Biochemist: The target is a DUF4468 domain-containing protein from Roseivirga pacifica: MAQDFPQSQWYEGSVTLDDGKTKNGVIKYDLDANSIQIAINSKIETYHASQFYTFSIIMQEDKLKRDFYVLPFKNSAGYERPTIFELIAEGTKSLLAREYIATTTSSAGSYSGYSRYGYRYPYYNPSPMGNTTRRYLAFRLFLADDQGNVVALNSKKSDVIEELGNHQKELKRFVKHEKLKVDRVADMAKLVQYFNTLENL

The starting binder is a nanobody, with both chains numbered sequentially: QVQLQESGGGLVQAGGSLRLSCAASGSIFSIYDVGWYRQAPGKQRELVAVIDSVGSDYADSVKGRFTISRDNAKNTVYLQMDSLRPEDTAVYYCNADTPGHRGGEYWGQGTQVTVSS

Predicted structure:
Amino acid sequence: MAQDFPQSQWYEGSVTLDDGKTKNGVIKYDLDANSIQIAINSKIETYHASQFYTFSIIMQEDKLKRDFYVLPFKNSAGYERPTIFELIAEGTKSLLAREYIATTTSSAGSYSGYSRYGYRYPYYNPSPMGNTTRRYLAFRLFLADDQGNVVALNSKKSDVIEELGNHQKELKRFVKHEKLKVDRVADMAKLVQYFNTLENL
Amino acid sequence: QVQLQESGGGLVQAGGSLRLSCAASGSIFSIYDVGWYRQAPGKQRELVAVIDSVGSDYADSVKGRFTISRDNAKNTVYLQMDSLRPEDTAVYYCNADTPGHRGGEYWGQGTQVTVSS
Repeated sequence: MAQDFPQSQWYEGSVTLDDGKTKNGVIKYDLDANSIQIAINSKIETYHASQFYTFSIIMQEDKLKRDFYVLPFKNSAGYERPTIFELIAEGTKSLLAREYIATTTSSAGSYSGYSRYGYRYPYYNPSPMGNTTRRYLAFRLFLADDQGNVVALNSKKSDVIEELGNHQKELKRFVKHEKLKVDRVADMAKLVQYFNTLENL
Repeated sequence: QVQLQESGGGLVQAGGSLRLSCAASGSIFSIYDVGWYRQAPGKQRELVAVIDSVGSDYADSVKGRFTISRDNAKNTVYLQMDSLRPEDTAVYYCNADTPGHRGGEYWGQGTQVTVSS
């Protein structure tokens, strides 16, 4: 089978249900449906985000543990629903992500960019006219405060730094010195981890 | 400057369908929550549907009949309205807003939907 995106595969993992019970099995997650399936002894169970607190999976390729949490997400119209987020960096502010499959068109047929969660799963799909459309794994990023309030992040450095709140001068210097790019998950993880270190001083 | 332009309104018989479009002139449209609101004459404006960074929500009166969707490549949000009823008659407005007051709030000029029995 060709390499597929993580949401099309099953991984060893565990889920902690809203009653506190933990189940171990093989998990397939679906962020668009806001749900998971878990296979236990040949029986598949399906849980929506309203039915569990957290789940974890172990990526087969590099044994990376990926942790996902359900948090309420409130939009500007006042609706709130339990939503699955991947935890990228934990602290006073936590960096969260939701992956999605993006597309691009390129005559070179490839893309660049790396992060610790940025496995690029290029899905080569050549067009009849020689242009290449590629599918790749991308992430929308969010910040959670210590009370579980979640806000979406945009791709502007100044807006990201402003959303963190404190330590504006230190954060600006760190971004410049480390040449961080706010569209890279690994760089955002470094920025948020640095912020959390400053909060503990 | 960001502008929202609605289109797709019109007259339709009960049980019919319409698709509304909300096109944005700005490049920041994809970071906004986008909503459809409606206002019948003499009534308060009410929320119909909203799409955000993680999903969509609907007013109870339209659940199962209306679908909101987004095409980020076209900077456009759609409202597919099926099984229309006379009580759906209103001016429909597109709204774009950000949680936490990061950007401005923007409204379109509205498009009339009239559902005849």

Where does it sit?

Structural biologist: No binding has been measured; every structure and effect here is computed. The binder's CDR1 and CDR3 meet the target's loop at S76. CDR2 lies against target N75, Y79 and R81, and reaches a largely aromatic patch around F73 and F142.

Biochemist: If S56->K in CDR2 were the only change, would binding remain the same?

Structural biologist: Yes, it is predicted to stay about the same. Serine and lysine both merely graze target R81, so the added charge seems to matter little. The parent sequence keeps S56.

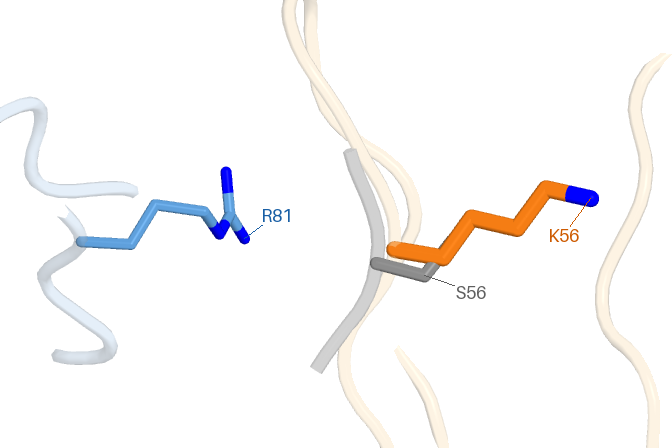
S56->K near target R81, with the old side chain gray, the new one orange and target residues blue. Each close-up shows one of several predicted models, with close polar atoms joined by dashes; the text follows the consensus of the predictions, so the two can differ.

Biochemist: Is the D57->I variant a weaker or stronger partner?

Structural biologist: Stronger, the prediction suggests, and it becomes the parent sequence. The CDR2 aspartate hydrogen-bonds to target N75, touches Y79 and forms a salt bridge with R81. Isoleucine gives up the polar bonds and packs against Y79 and R81, whose ring and long side chain may suit a nonpolar neighbor. Binder V54 gains a backbone hydrogen bond to target R98, while binder V50 and Y58 lose contacts.

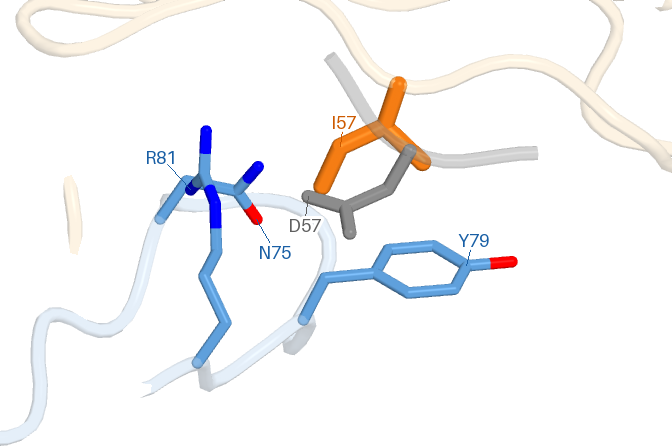
D57->I beside target N75, Y79 and R81.

Biochemist: Does I31->L + S53->D + R102->Y still hold onto the target as well?

Structural biologist: No, its predicted hold is far weaker, with no reliable pose. In the parent sequence, I31 of CDR1 rests on target N154, S53 of CDR2 rests on target F142, and R102 of CDR3 has no steady partner. A charge beside a phenyl ring could be costly in this pose, but the swaps cannot be separated.

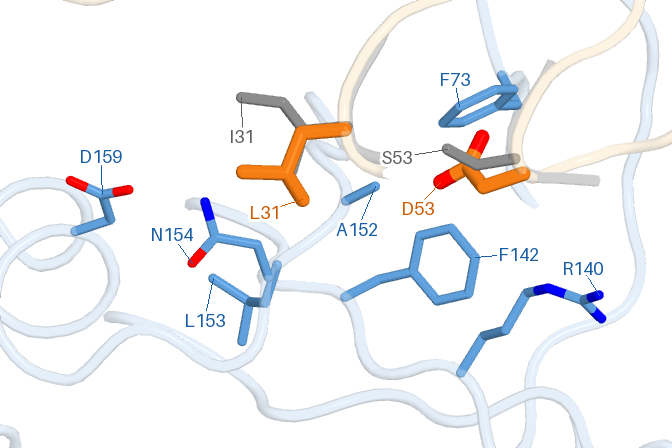
S53->D and I31->L laid onto the earlier pose, near target R140, F142 and N154.

Biochemist: S27->D + D33->E + I57->S: keep or toss?

Structural biologist: Toss; predicted binding worsens sharply, leaving no trustworthy pose. Binder S27 has no lasting contact, but D33 in CDR1 hydrogen-bonds to target S76, including its backbone. Glutamate may be too long for that, and serine at 57 would offer target Y79 and R81 less to pack against.

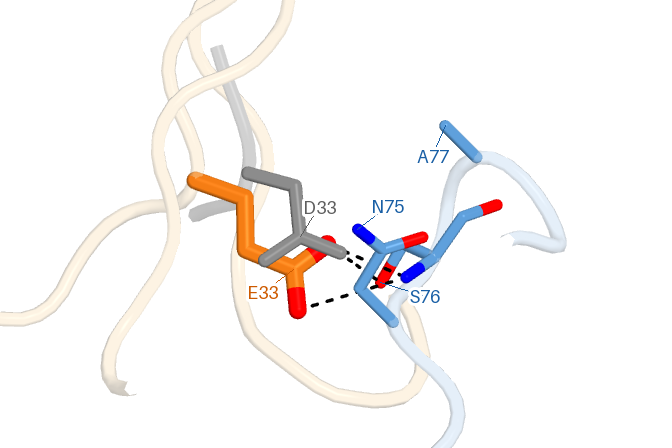
D33->E beside target N75, S76 and A77.

Biochemist: With D33->L + V54->Q + I57->M, would binding be unchanged?

Structural biologist: No, it is expected to fall steeply, and the binder finds no settled placement. Leucine cannot make D33's side-chain hydrogen bonds to target S76. Glutamine puts a polar group where binder V54 nestles among target F73, T83, F85, R98 and F142, and methionine is floppier than I57. Any of these might contribute.

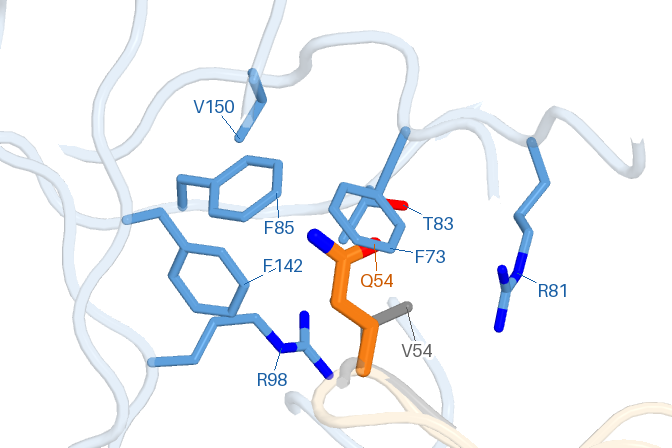
V54->Q laid onto the earlier pose, among target F73, T83, F85, R98 and F142.

Biochemist: Does D52->E + G55->W + I57->L make a weaker or stronger partner?

Structural biologist: Much weaker, by prediction, with no dependable pose. All these swaps lie in CDR2. D52 hydrogen-bonds to target N75 and pairs with R81, which a longer acid may disturb. Tryptophan adds great bulk where glycine just brushes target R81, and leucine reshapes the contact with Y79.

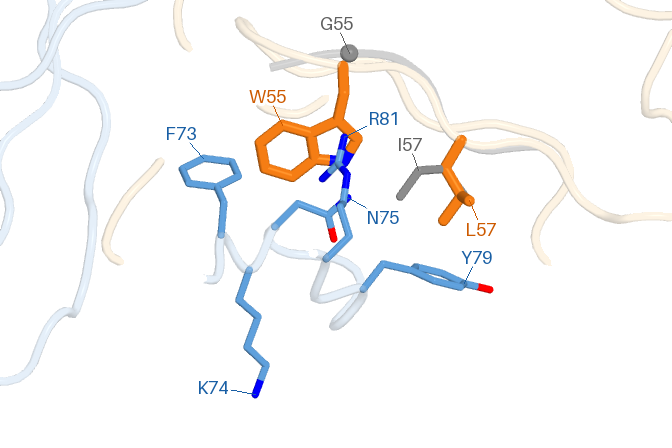
G55->W and I57->L laid onto the earlier pose, near target N75, Y79 and R81.

Biochemist: Does S53->D + V54->I + D97->A hold on as well as the parent sequence?

Structural biologist: Yes, and even better in the prediction, so it is the new parent sequence. The pose shifts. Binder 53 leaves target F142 and, as aspartate, forms salt bridges with R98 and R140. Binder 54 leaves the aromatic patch to pack on target N34 and R81. In CDR3, A97 only skims target S76, where aspartate packed. Binder F29 gains a backbone hydrogen bond to target R140, V50 regains A77, and P99 meets F73. The charge pairing looks favorable, but S53->D also appears in a rejected variant, so its neighbors probably matter.

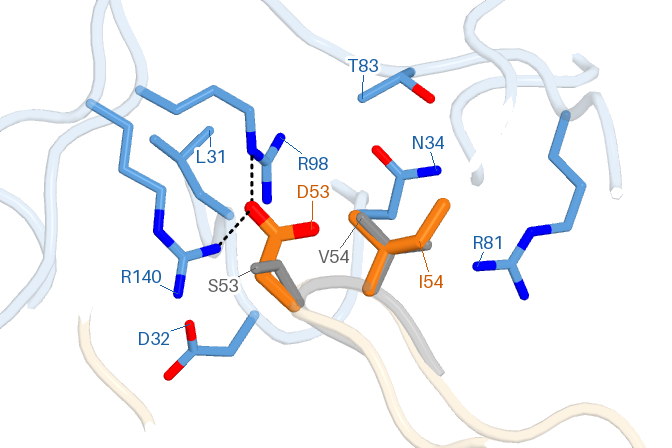
V54->I and S53->D, with the old binder laid onto the new pose, near target N34, R81, R98 and R140.

Biochemist: Keep or toss S27->G + D52->I + I54->L?

Structural biologist: Toss; modelled binding is far worse, and the pose becomes uncertain. Binder S27 still has no steady partner. Isoleucine at 52 can supply neither the hydrogen bond to target N75 nor the salt bridge to R81, and leucine at 54 may fit differently against N34 and R81.

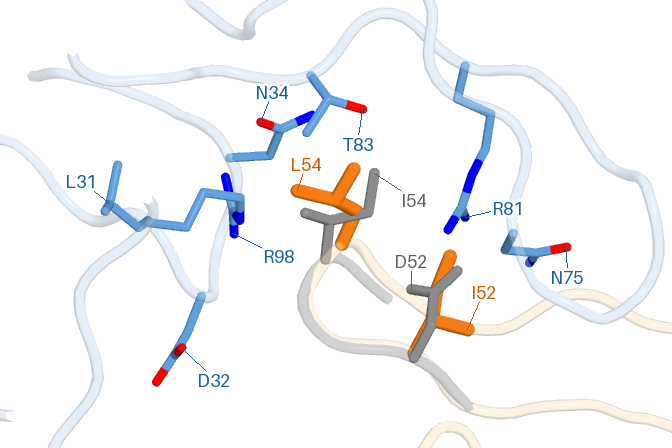
I54->L and D52->I laid onto the earlier pose, near target N34, N75 and R81.

Biochemist: If F29->L + I31->V + D52->Y were the only differences, would binding stay the same?

Structural biologist: No, a large drop is predicted, without a credible pose. In CDR1, F29 bonds to target R140 through its backbone and I31 hardly reaches it. Replacing D52 with a bulky neutral ring removes a charge partner for target R81, a plausible cause though not an isolated one.

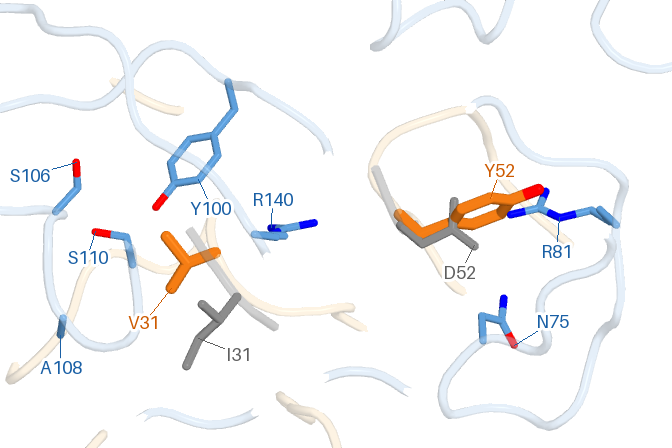
D52->Y and I31->V laid onto the earlier pose, near target N75, R81 and R140.

Biochemist: Is S27->N + H101->R + R102->F weaker or stronger?

Structural biologist: Neither, as modelled, so the parent sequence stands. Binder 27 stays unengaged. In the shifted pose, CDR3's R102 forms salt bridges with E162 and E163 on a target helix. Phenylalanine instead packs on these and D159, retaining a backbone hydrogen bond to target N154. Binder R101 picks up a salt bridge to E163, where histidine has no steady contact. Gains and losses may cancel.

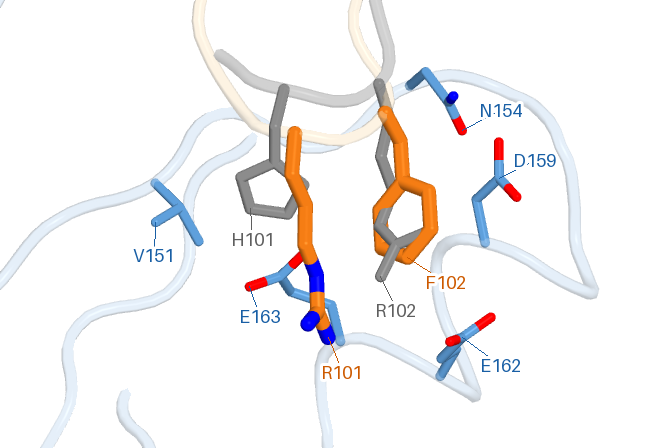
R102->F and H101->R beside target N154, D159, E162 and E163.

Biochemist: Does the I54->A variant hold on as well as before?

Structural biologist: No, it is predicted to hold far less well. Alanine still touches target R81 and bonds to it through the backbone, but no longer reaches N34. Binder F29 and V50 lose their contacts, though D53 gains packing on target R98. This lone swap suggests that isoleucine's bulk helps seat CDR2.

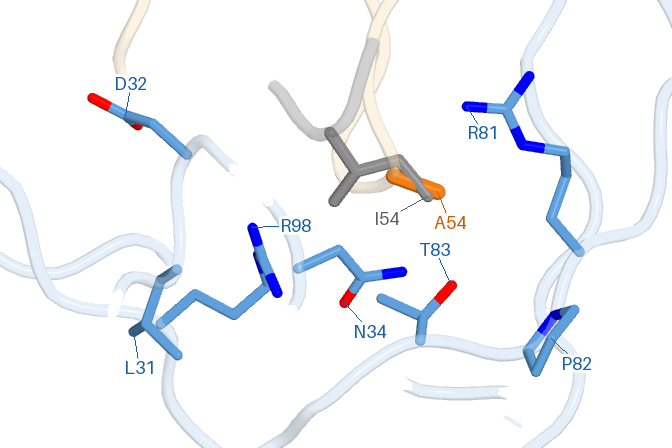
I54->A near target N34, R81 and R98.

Biochemist: S30->V + D52->E + S56->Q: keep or toss?

Structural biologist: Toss; computed binding falls a long way, with no convincing pose. CDR1's S30 lies against target Y100 and bonds through its backbone to R140, and valine might crowd it. Binder S56 only grazes target R81. Glutamate at 52 again preserves the charge but may misplace it relative to target N75 and R81.

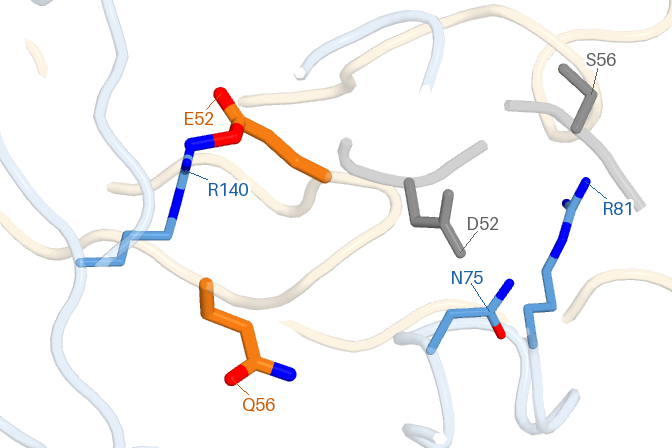
D52->E and S56->Q near target N75, R81 and R140.

Biochemist: Would D33->Y + I54->F + I57->M leave binding as it is?

Structural biologist: No, it is expected to decrease greatly, and no firm pose emerges. Rings replace both the small acid bonded to target S76 and the isoleucine against target N34 and R81, where they may not fit. Methionine also alters the packing on target Y79, so the blame cannot be assigned.

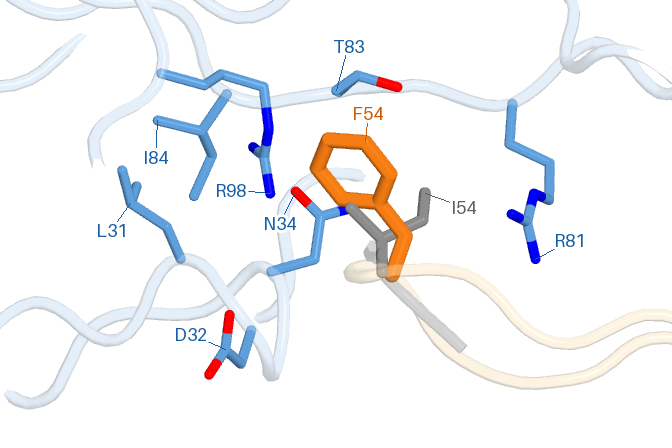
I54->F laid onto the earlier pose, near target N34, R81 and R98.

Biochemist: Is I31->L + T98->S + R102->Y a weaker or stronger partner?

Structural biologist: Stronger, it is predicted, and this becomes the parent sequence. Binder 31 and 98 make only glancing contacts before and after. Y102 trades arginine's salt bridges and backbone bond for packing along target D159, E162 and E163. Binder H101 now meets target V151 and E163, and A97 gains a backbone hydrogen bond to S76, while the F29 and V50 contacts lapse. CDR3 may sit more snugly, though no swap is isolated. I31->L and R102->Y also appear in a variant rejected before the pose shifted, so context seems important.

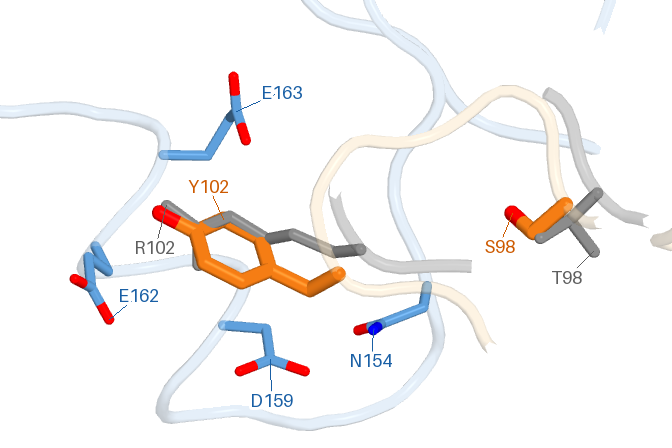
R102->Y and T98->S, with target N154, D159, E162 and E163.

Biochemist: Does P99->D still hold onto the target as well?

Structural biologist: No, its modelled grip is much poorer, with no reliable placement. The CDR3 proline packs against target F73 and N75. Aspartate probably both loosens the loop and puts a charge against an aromatic ring.

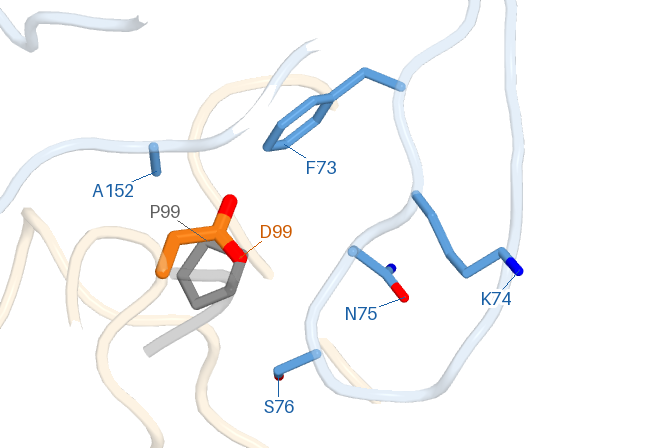
P99->D laid onto the earlier pose, near target F73, N75 and S76.

Biochemist: Which design comes out best overall?

Structural biologist: The one carrying I31->L + S53->D + V54->I + D57->I + D97->A + T98->S + R102->Y. It is predicted to bind far better than the start, with a confidently modelled interface: QVQLQESGGGLVQAGGSLRLSCAASGSIFSLYDVGWYRQAPGKQRELVAVIDDIGSIYADSVKGRFTISRDNAKNTVYLQMDSLRPEDTAVYYCNAASPGHYGGEYWGQGTQVTVSS

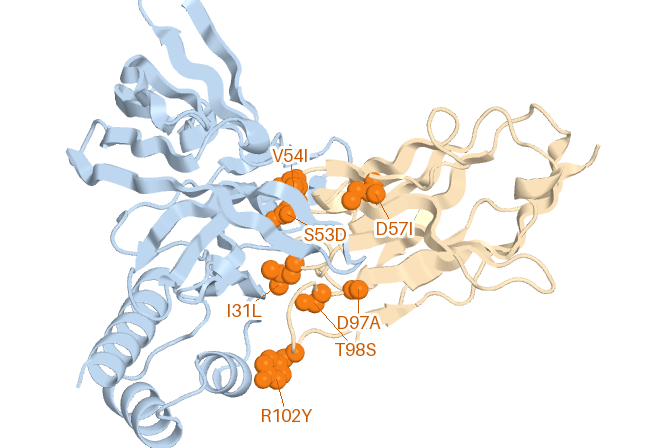
The final complex, target pale blue and binder pale orange, with side chains that differ from the start as orange spheres.

Biochemist: So what does this target want from a binder?

Structural biologist: The predictions favor short acids at binder 33, for target S76, at 52, for N75 and R81, and at 53, for R98 and R140. They favor isoleucine at binder 54 and 57, against target N34, R81 and Y79, and proline at 99 against F73 and N75. Binder S30 hydrogen-bonds to target Y100 and R140, while binder H101 and Y102 cover the acidic helix, where a ring can serve in place of arginine.

Single swaps support I57 over aspartate and argue against shrinking I54 to alanine or turning P99 into aspartate. Replacing D33 or D52, even with glutamate, also looks best avoided, although those predicted losses always come alongside other swaps.